Scientist: The target is the two-component system response regulator NreC from Mucilaginibacter: MYTEKVRTFTKREMEVLDLIGEGFSSKQIAGKLFISINTVETHRRHMLEKMEVKNSMQLIRRATHALLLTESGF

The starting nanobody, numbered sequentially along its chain, is: QVQLVESGGGVVQPGRSLRLSCAASGFIFSSYVMGWYRQAPGKQRELVAYISPGGDYKRYADSVKGRFTISRDNSKNTMYLQMNSLKPEDTAVYYCARRNSITRTEWYWGQGTQVTVSS

The two are predicted to dock like this:
């Protein structure tokens, strides 16, 4: 379910997700990735929609869980 | 700077319990998968357990299922490992570990705490 949706995250979305987890603002992320703030917000919004969550804290929680389920286990 | 400081190790008899703690600093603790690794003498480091950022998803190595419980308190930036019914084969250095990032599978390690289970 969300494991399939997280597999649709683009490389850029994954980069944005990591930087959100480090606590950077959209402005800081834009600077680090050399893209506009609007582009960062678009990536954030697409990930929120794919994970069906309302905010970045919920995004991190659900996306991380989905990513863990895609890994080989023990 | 990421810092992970383990405590709670010691020498105990088989069948006894220990509780390990990991104090974390230098990062947003609640954003990361955390885990416990262990390394017995002459063996490769192995994953014991890990826990999701929210604490609602936990996985354990088969060898510790039913005996060990991982937990976290995000308000205290602390992770725990409750180790019950300890066996001599649990003897190892136990490491607190943090996932390198949300999307990457590498880990940062603490210094480790020795757990010795012997008669």
């Amino acid at each position: 379910m969300y494991t399939e949706k997280v597999r649709t995250f683009t490389k850029r979305e994954m980069e944005v997700l990591d930087l959100i987890g480090e606590g950077f603002s959209s402005k800081q992320i834009a600077g680090k990735l050399f893209i506009s703030i609007n582009t960062v917000e678009t990536h954030r919004r697409h990930m929120l929609e794919k994970m069906e969550v309302k905010n970045s804290m919920q995004l991190i929680r659900r996306a991380t869980h989905a990513l863990l389920l895609t890994e080989s286990g023990f | 700077q990421v810092q992970l400081v383990e405590s709670g190790g010691g020498v105990v008899q088989p069948g006894r319990s220990l509780r390990l703690s990991c104090a974390a600093s230098g990062f947003i603790f609640s954003s990361y998968v955390m885990g416990w690794y262990r390394q017995a003498p002459g063996k490769q480091r192995e994953l014991v357990a890990y826990i999701s950022p929210g604490g609602d998803y936990k996985r354990y190595a088969d060898s510790v299922k039913g005996r060990f419980t991982i937990s976290r308190d995000n308000s205290k930036n602390t992770m725990y490992l409750q180790m019950n019914s300890l066996k001599p084969e649990d003897t190892a250095v136990y490491y607190c570990a943090r996932r390198n990032s949300i999307t990457r599978t590498e880990w940062y390690w603490g210094q480790g705490t020795q757990v010795t289970v012997s008669s």

Colleague: All the structures and outcomes here are computed predictions, and none rests on a laboratory measurement.

Scientist: What does tryptophan in place of Tyr32, in the binder's CDR1 loop, do?

Colleague: It gives a predicted loss, so the starting design remains the incumbent. Tyrosine only grazes the target's Gly21 and Glu22. Tryptophan settles against Glu22, but binder Ser31 stops packing against Gly21, so the larger ring may disturb its neighbour. A new salt bridge from binder Arg104 to target Asp18 does not compensate.

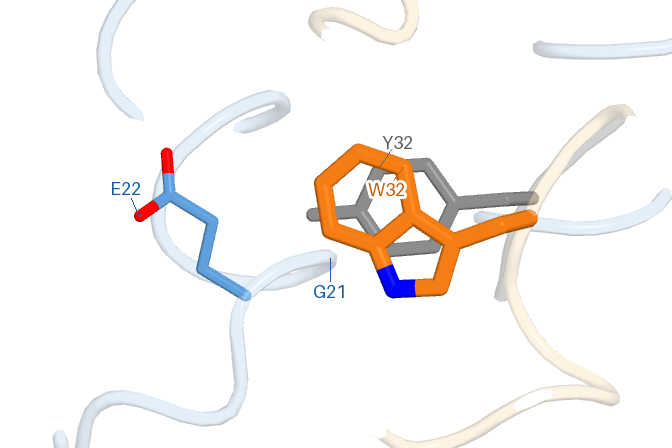
Tryptophan in place of Tyr32 near target Gly21 and Glu22, with the old side chain gray, the new one orange and target residues blue. Dashes in these pictures mark polar contacts in a single prediction; some don't hold up in repeat predictions, and the text doesn't count them.

Scientist: How about tyrosine in place of Ser31, together with threonine in place of Lys58?

Colleague: That mutant is expected to be a stronger binder and becomes the incumbent. Serine hydrogen-bonds to the backbone of target Gly21. Tyrosine gives up that bond but keeps the packing and reaches the target's nonpolar Met57 and Ile60. Position 58, in CDR2, has no lasting contact with either side chain. The added packing may help, though neither replacement can be credited alone.

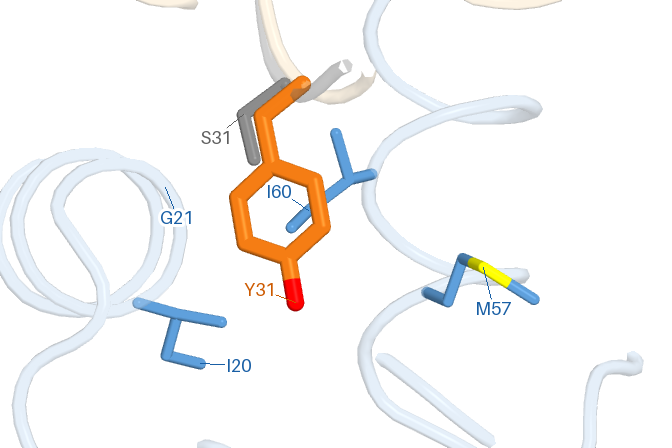
Tyrosine in place of Ser31, with target Ile20, Gly21, Met57 and Ile60.

Scientist: And aspartate in place of Tyr32 on that background?

Colleague: The predicted loss is large, and tyrosine stays. Aspartate just brushes target Gly21 and loses the faint contact with Glu22. Repulsion from that glutamate is a plausible cause. The loss comes despite new hydrogen bonds from binder Tyr50 and Arg59 to target Glu71.

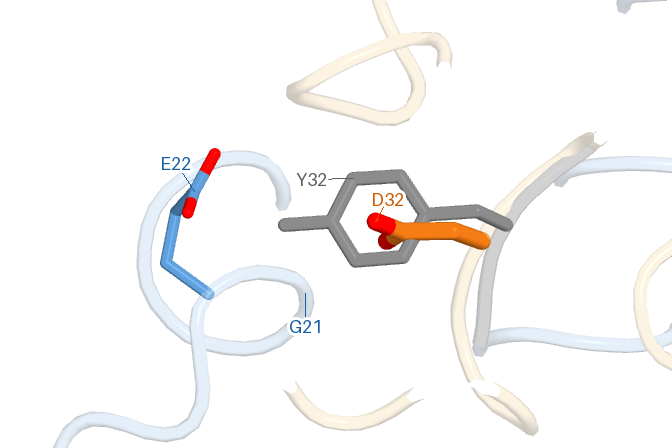
Aspartate in place of Tyr32, beside target Gly21 and Glu22.

Scientist: What happens with serine in place of Glu106, in CDR3?

Colleague: It is expected to help, and it is carried forward. Neither side chain holds a contact with the target, so the contacts do not explain why removing this negative charge is favored.

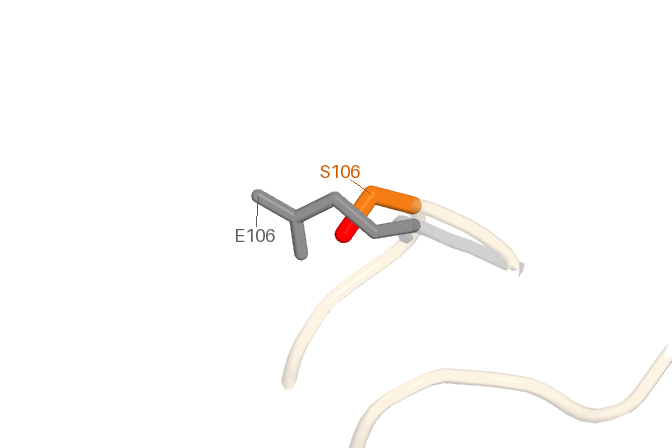
Serine in place of Glu106, with no target residue close enough to draw.

Scientist: What about asparagine in place of Tyr31?

Colleague: A large predicted gain makes this the new incumbent. Like tyrosine, asparagine lies against target Gly21 and Ile60, but it also hydrogen-bonds to the Gly21 backbone. Glycine leaves its backbone accessible, which probably suits a compact amide that can both bond and pack. Nearby, binder Ile102 gains contact with Ile60, while binder Tyr32 loses a hydrogen bond to Gly21.

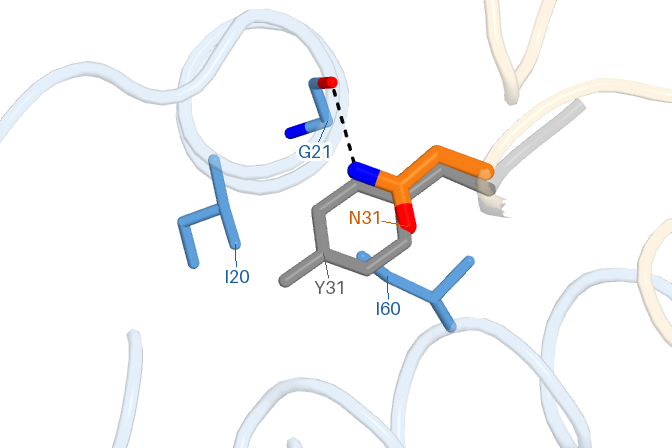
Asparagine in place of Tyr31, with target Ile20, Gly21 and Ile60.

Scientist: How does histidine in place of Arg99, in CDR3, fare?

Colleague: It is expected to hurt badly, so arginine is kept. Its salt bridge to target Glu71 gives way to a hydrogen bond and packing, and the binder shifts on the target. Binder Ser101 and Ile102 lose their hydrogen bonds to target Asp18, although binder Asn100 gains one. Histidine, shorter and mostly neutral, may be unable to hold the loop in the same position.

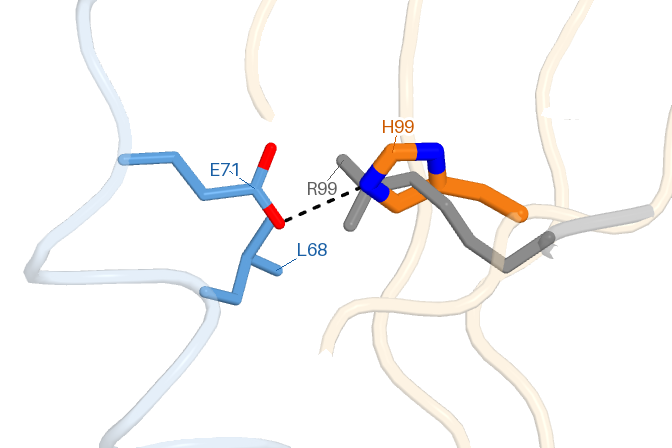
Histidine in place of Arg99, near target Leu68 and Glu71.

Scientist: Suppose CDR3 has lysine in place of Thr103 and histidine in place of Thr105?

Colleague: This mutant is expected to be a much weaker binder, and the incumbent stands. Thr103 rests against target Met14, Leu17 and Asp18, bonding to Asp18 through both backbone and side chain. Lysine retains only the Met14 contact. His105 hardly reaches target Glu71, where threonine packs, and binder Ile102 comes away from target Gly21 and Ile60. A charge may sit poorly by the nonpolar Met14 and Leu17, but either replacement could be responsible.

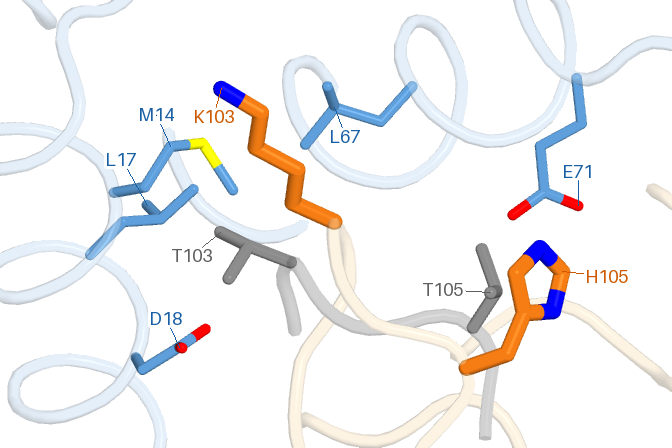
Lysine in place of Thr103 and histidine in place of Thr105, with target Met14, Leu17, Asp18, Leu67 and Glu71.

Scientist: And serine in place of Tyr50, in CDR2?

Colleague: That is a predicted loss and is not kept. The tyrosine ring lies against target Leu68 and Phe74, whereas serine makes no stable contact. Binder Tyr57 also loses target Leu68 and Leu69, and binder Ala61 loses Phe74, suggesting that the ring supports a wider hydrophobic cluster.

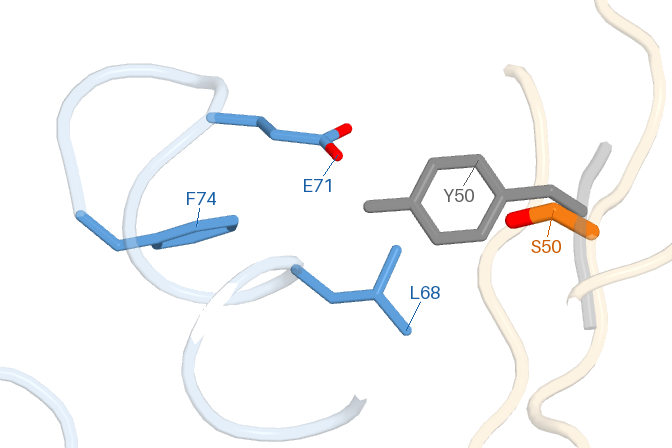
Serine in place of Tyr50, with target Leu68, Glu71 and Phe74.

Scientist: What comes of histidine in place of Ile28 with glycine in place of Ile102?

Colleague: Together they bring a large predicted loss, so both isoleucines stay. Position 28, in CDR1, only skims the target around Glu22 and Gly23 either way. Ile102, in CDR3, nestles against target Leu17, Gly21 and Ile60. Glycine keeps the backbone hydrogen bond to target Asp18 but none of that packing, and binder Ser101 lets go of Asp18. Lost hydrophobic contact and a looser loop are likely causes, though the two effects are not separated.

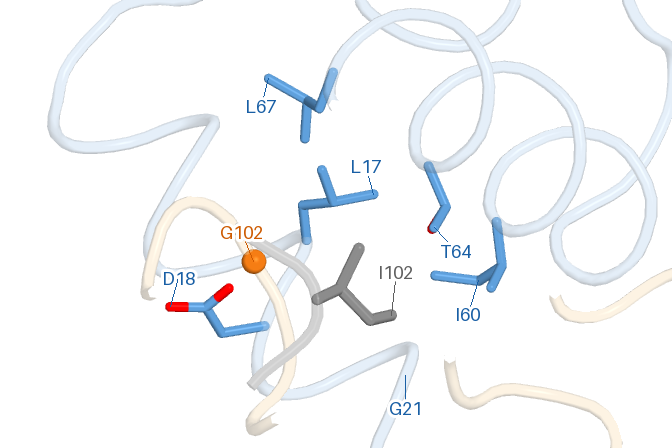
Glycine in place of Ile102, with target Leu17, Asp18, Gly21 and Ile60.

Scientist: What about phenylalanine in place of Ile102, alone?

Colleague: It is expected to hurt greatly, and the incumbent is unchanged. The backbone bond survives, and the ring spreads to the target's Met14, Asp18, Thr64 and Leu67 while leaving Gly21. However, binder Ser101 and Thr103 stop packing against Asp18, and Thr103 also leaves target Leu17. The ring seems to make its contacts at its neighbours' expense.

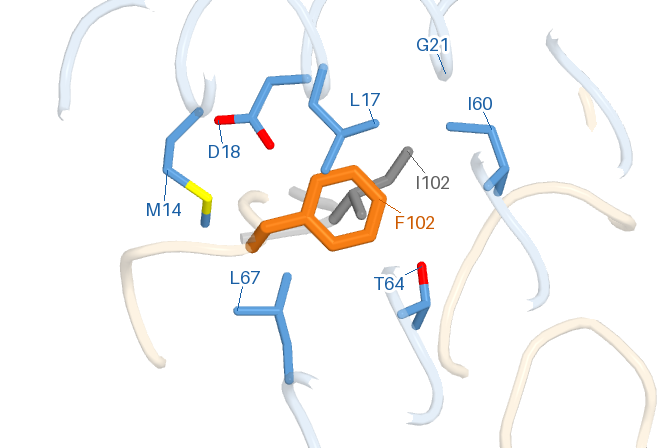
Phenylalanine in place of Ile102, among target Met14, Leu17, Asp18, Ile60, Thr64 and Leu67.

Scientist: How does tyrosine in place of Pro53, in CDR2, turn out?

Colleague: The mutant is expected to be a far weaker binder, so proline remains. Proline touches target Thr64. Tyrosine adds a hydrogen bond to it and reaches target Ile60 and Arg61, but binder Asn31 loses its hold on target Gly21 and Ile60, hydrogen bond included. The added bulk probably crowds CDR1 away.

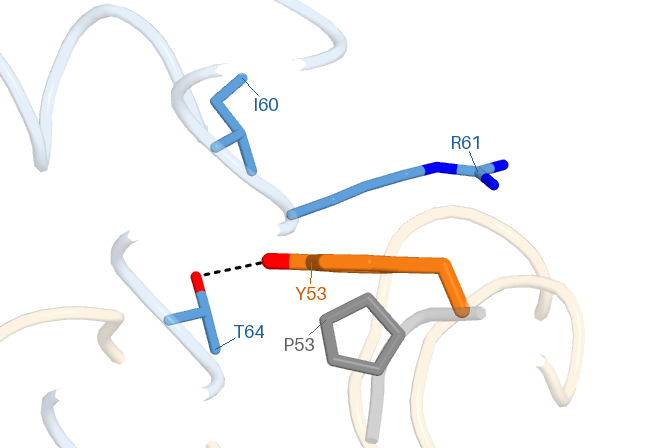
Tyrosine in place of Pro53, with target Ile60, Arg61 and Thr64.

Scientist: And asparagine in place of Tyr32, plus tyrosine in place of Ser101?

Colleague: The prediction is essentially unchanged, and the incumbent is retained. Asn32 gives up tyrosine's contact with target Gly21, while Tyr101 still lies against target Asp18 without serine's hydrogen bond. Binder Asn31 and Ile102 also lose packing with Gly21, but binder Arg98 gains a salt bridge to target Glu22. These changes may offset one another, and what each replacement would do alone is unknown.

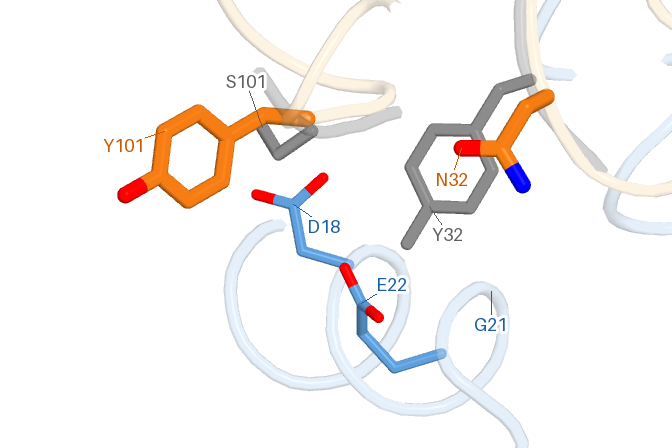
Tyrosine in place of Ser101 and asparagine in place of Tyr32, with target Asp18, Gly21 and Glu22.

Scientist: What does phenylalanine in place of Thr103 do?

Colleague: It is predicted to make little difference, so threonine stays. Both hydrogen bonds to target Asp18 disappear, but the ring keeps contact with Met14, Leu17 and Asp18 and extends to the target's Phe9 and Leu67. Broader hydrophobic packing may make up for the missing bonds.

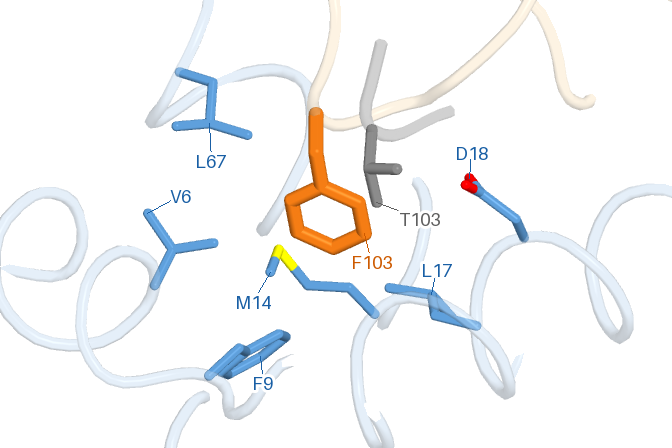
Phenylalanine in place of Thr103, with target Phe9, Met14, Leu17, Asp18 and Leu67.

Scientist: How about arginine in place of Ile102?

Colleague: A large predicted loss leaves the incumbent in place. Arginine forms a salt bridge with target Asp18 and a hydrogen bond with target Thr64, but abandons isoleucine's contacts with Gly21 and Ile60. Binder Thr103 also loses its backbone bond to Asp18 and its packing with target Leu17. This site appears to favor a compact nonpolar shape over extra polar bonds.

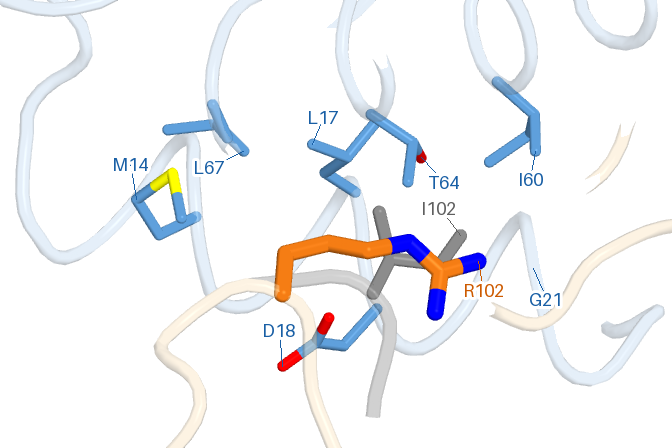
Arginine in place of Ile102, among target Leu17, Asp18, Gly21, Ile60, Thr64 and Leu67.

Scientist: And glycine in place of Tyr57, in CDR2?

Colleague: That is expected to hurt severely and is set aside. Tyrosine covers His65, Leu68 and Leu69 on a target helix, while glycine scarcely reaches His65. No other contacts change, which points to the missing ring, though added flexibility could contribute.

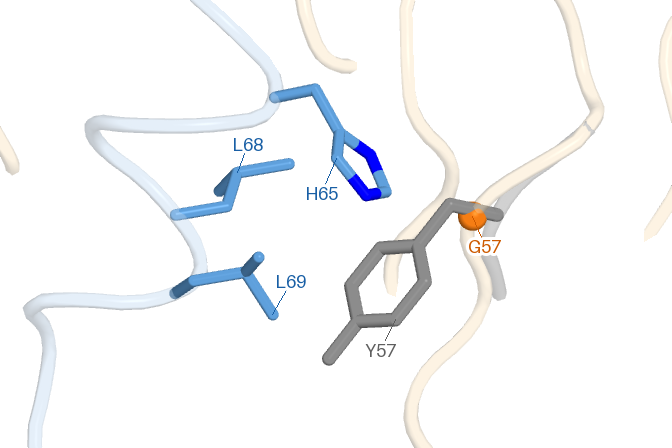
Glycine in place of Tyr57, with target His65, Leu68 and Leu69.

Scientist: What happens with phenylalanine in place of Val33, in CDR1?

Colleague: The result is a large predicted loss, and valine is kept. Valine meets target Leu68, and phenylalanine adds Thr64 and His65. Yet binder Pro53 loses Thr64, and binder Asn31 and Tyr32 no longer pack against target Gly21. The space is probably too tight for a ring.

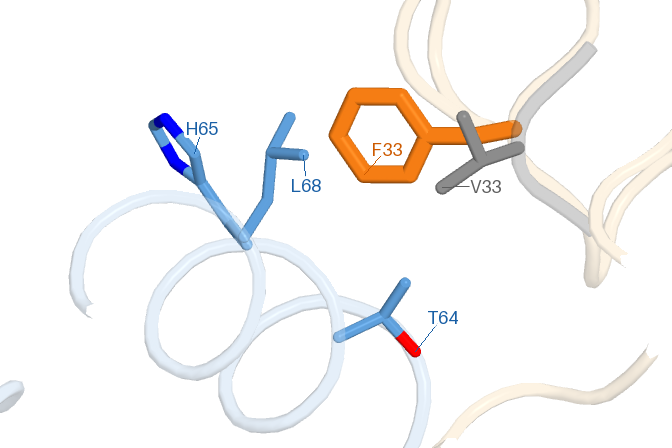
Phenylalanine in place of Val33, with target Thr64, His65 and Leu68.

Scientist: Which design comes out best overall?

Colleague: The one with asparagine in place of Ser31, threonine in place of Lys58 and serine in place of Glu106. It is expected to be a much stronger binder than the start, and its interface is modelled with confidence.

Its sequence is: QVQLVESGGGVVQPGRSLRLSCAASGFIFSNYVMGWYRQAPGKQRELVAYISPGGDYTRYADSVKGRFTISRDNSKNTMYLQMNSLKPEDTAVYYCARRNSITRTSWYWGQGTQVTVSS

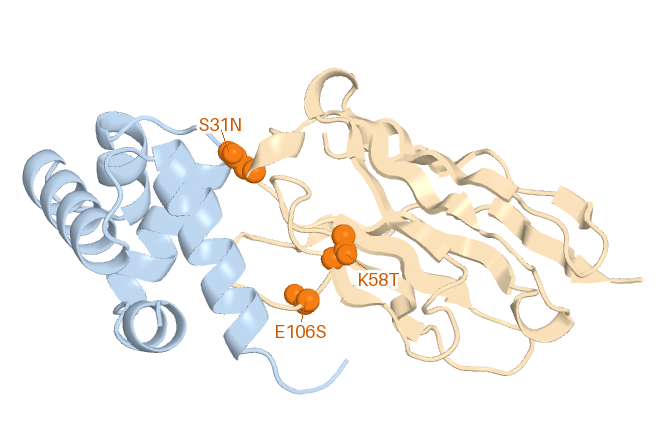
The whole final complex, with the target pale blue, the binder pale orange and the side chains that differ from the start as orange spheres.

Scientist: So what does this target want from a binder?

Colleague: The predictions favor two areas of close packing, supported by polar contacts. In one, the binder's compact, nonpolar Ile102 fits against target Leu17, Gly21 and Ile60, while its Asn31 both packs and bonds to the Gly21 backbone. Binder residues 101 to 103 hydrogen-bond to target Asp18, though position 103 can trade its bonds for aromatic packing. In the other, the binder's aromatic Tyr50 and Tyr57 cover target His65, Leu68, Leu69 and Phe74, and its long, positive Arg99 pairs with target Glu71. The preference for serine over glutamate at binder position 106 remains unexplained.

On the binder, the predictions argue against removing those two rings, putting histidine at 99, or placing aspartate or tryptophan at 32. They also favor keeping 33, 53 and 102 modest in size, since the bulkier side chains tried there make new contacts while their neighbours lose established ones.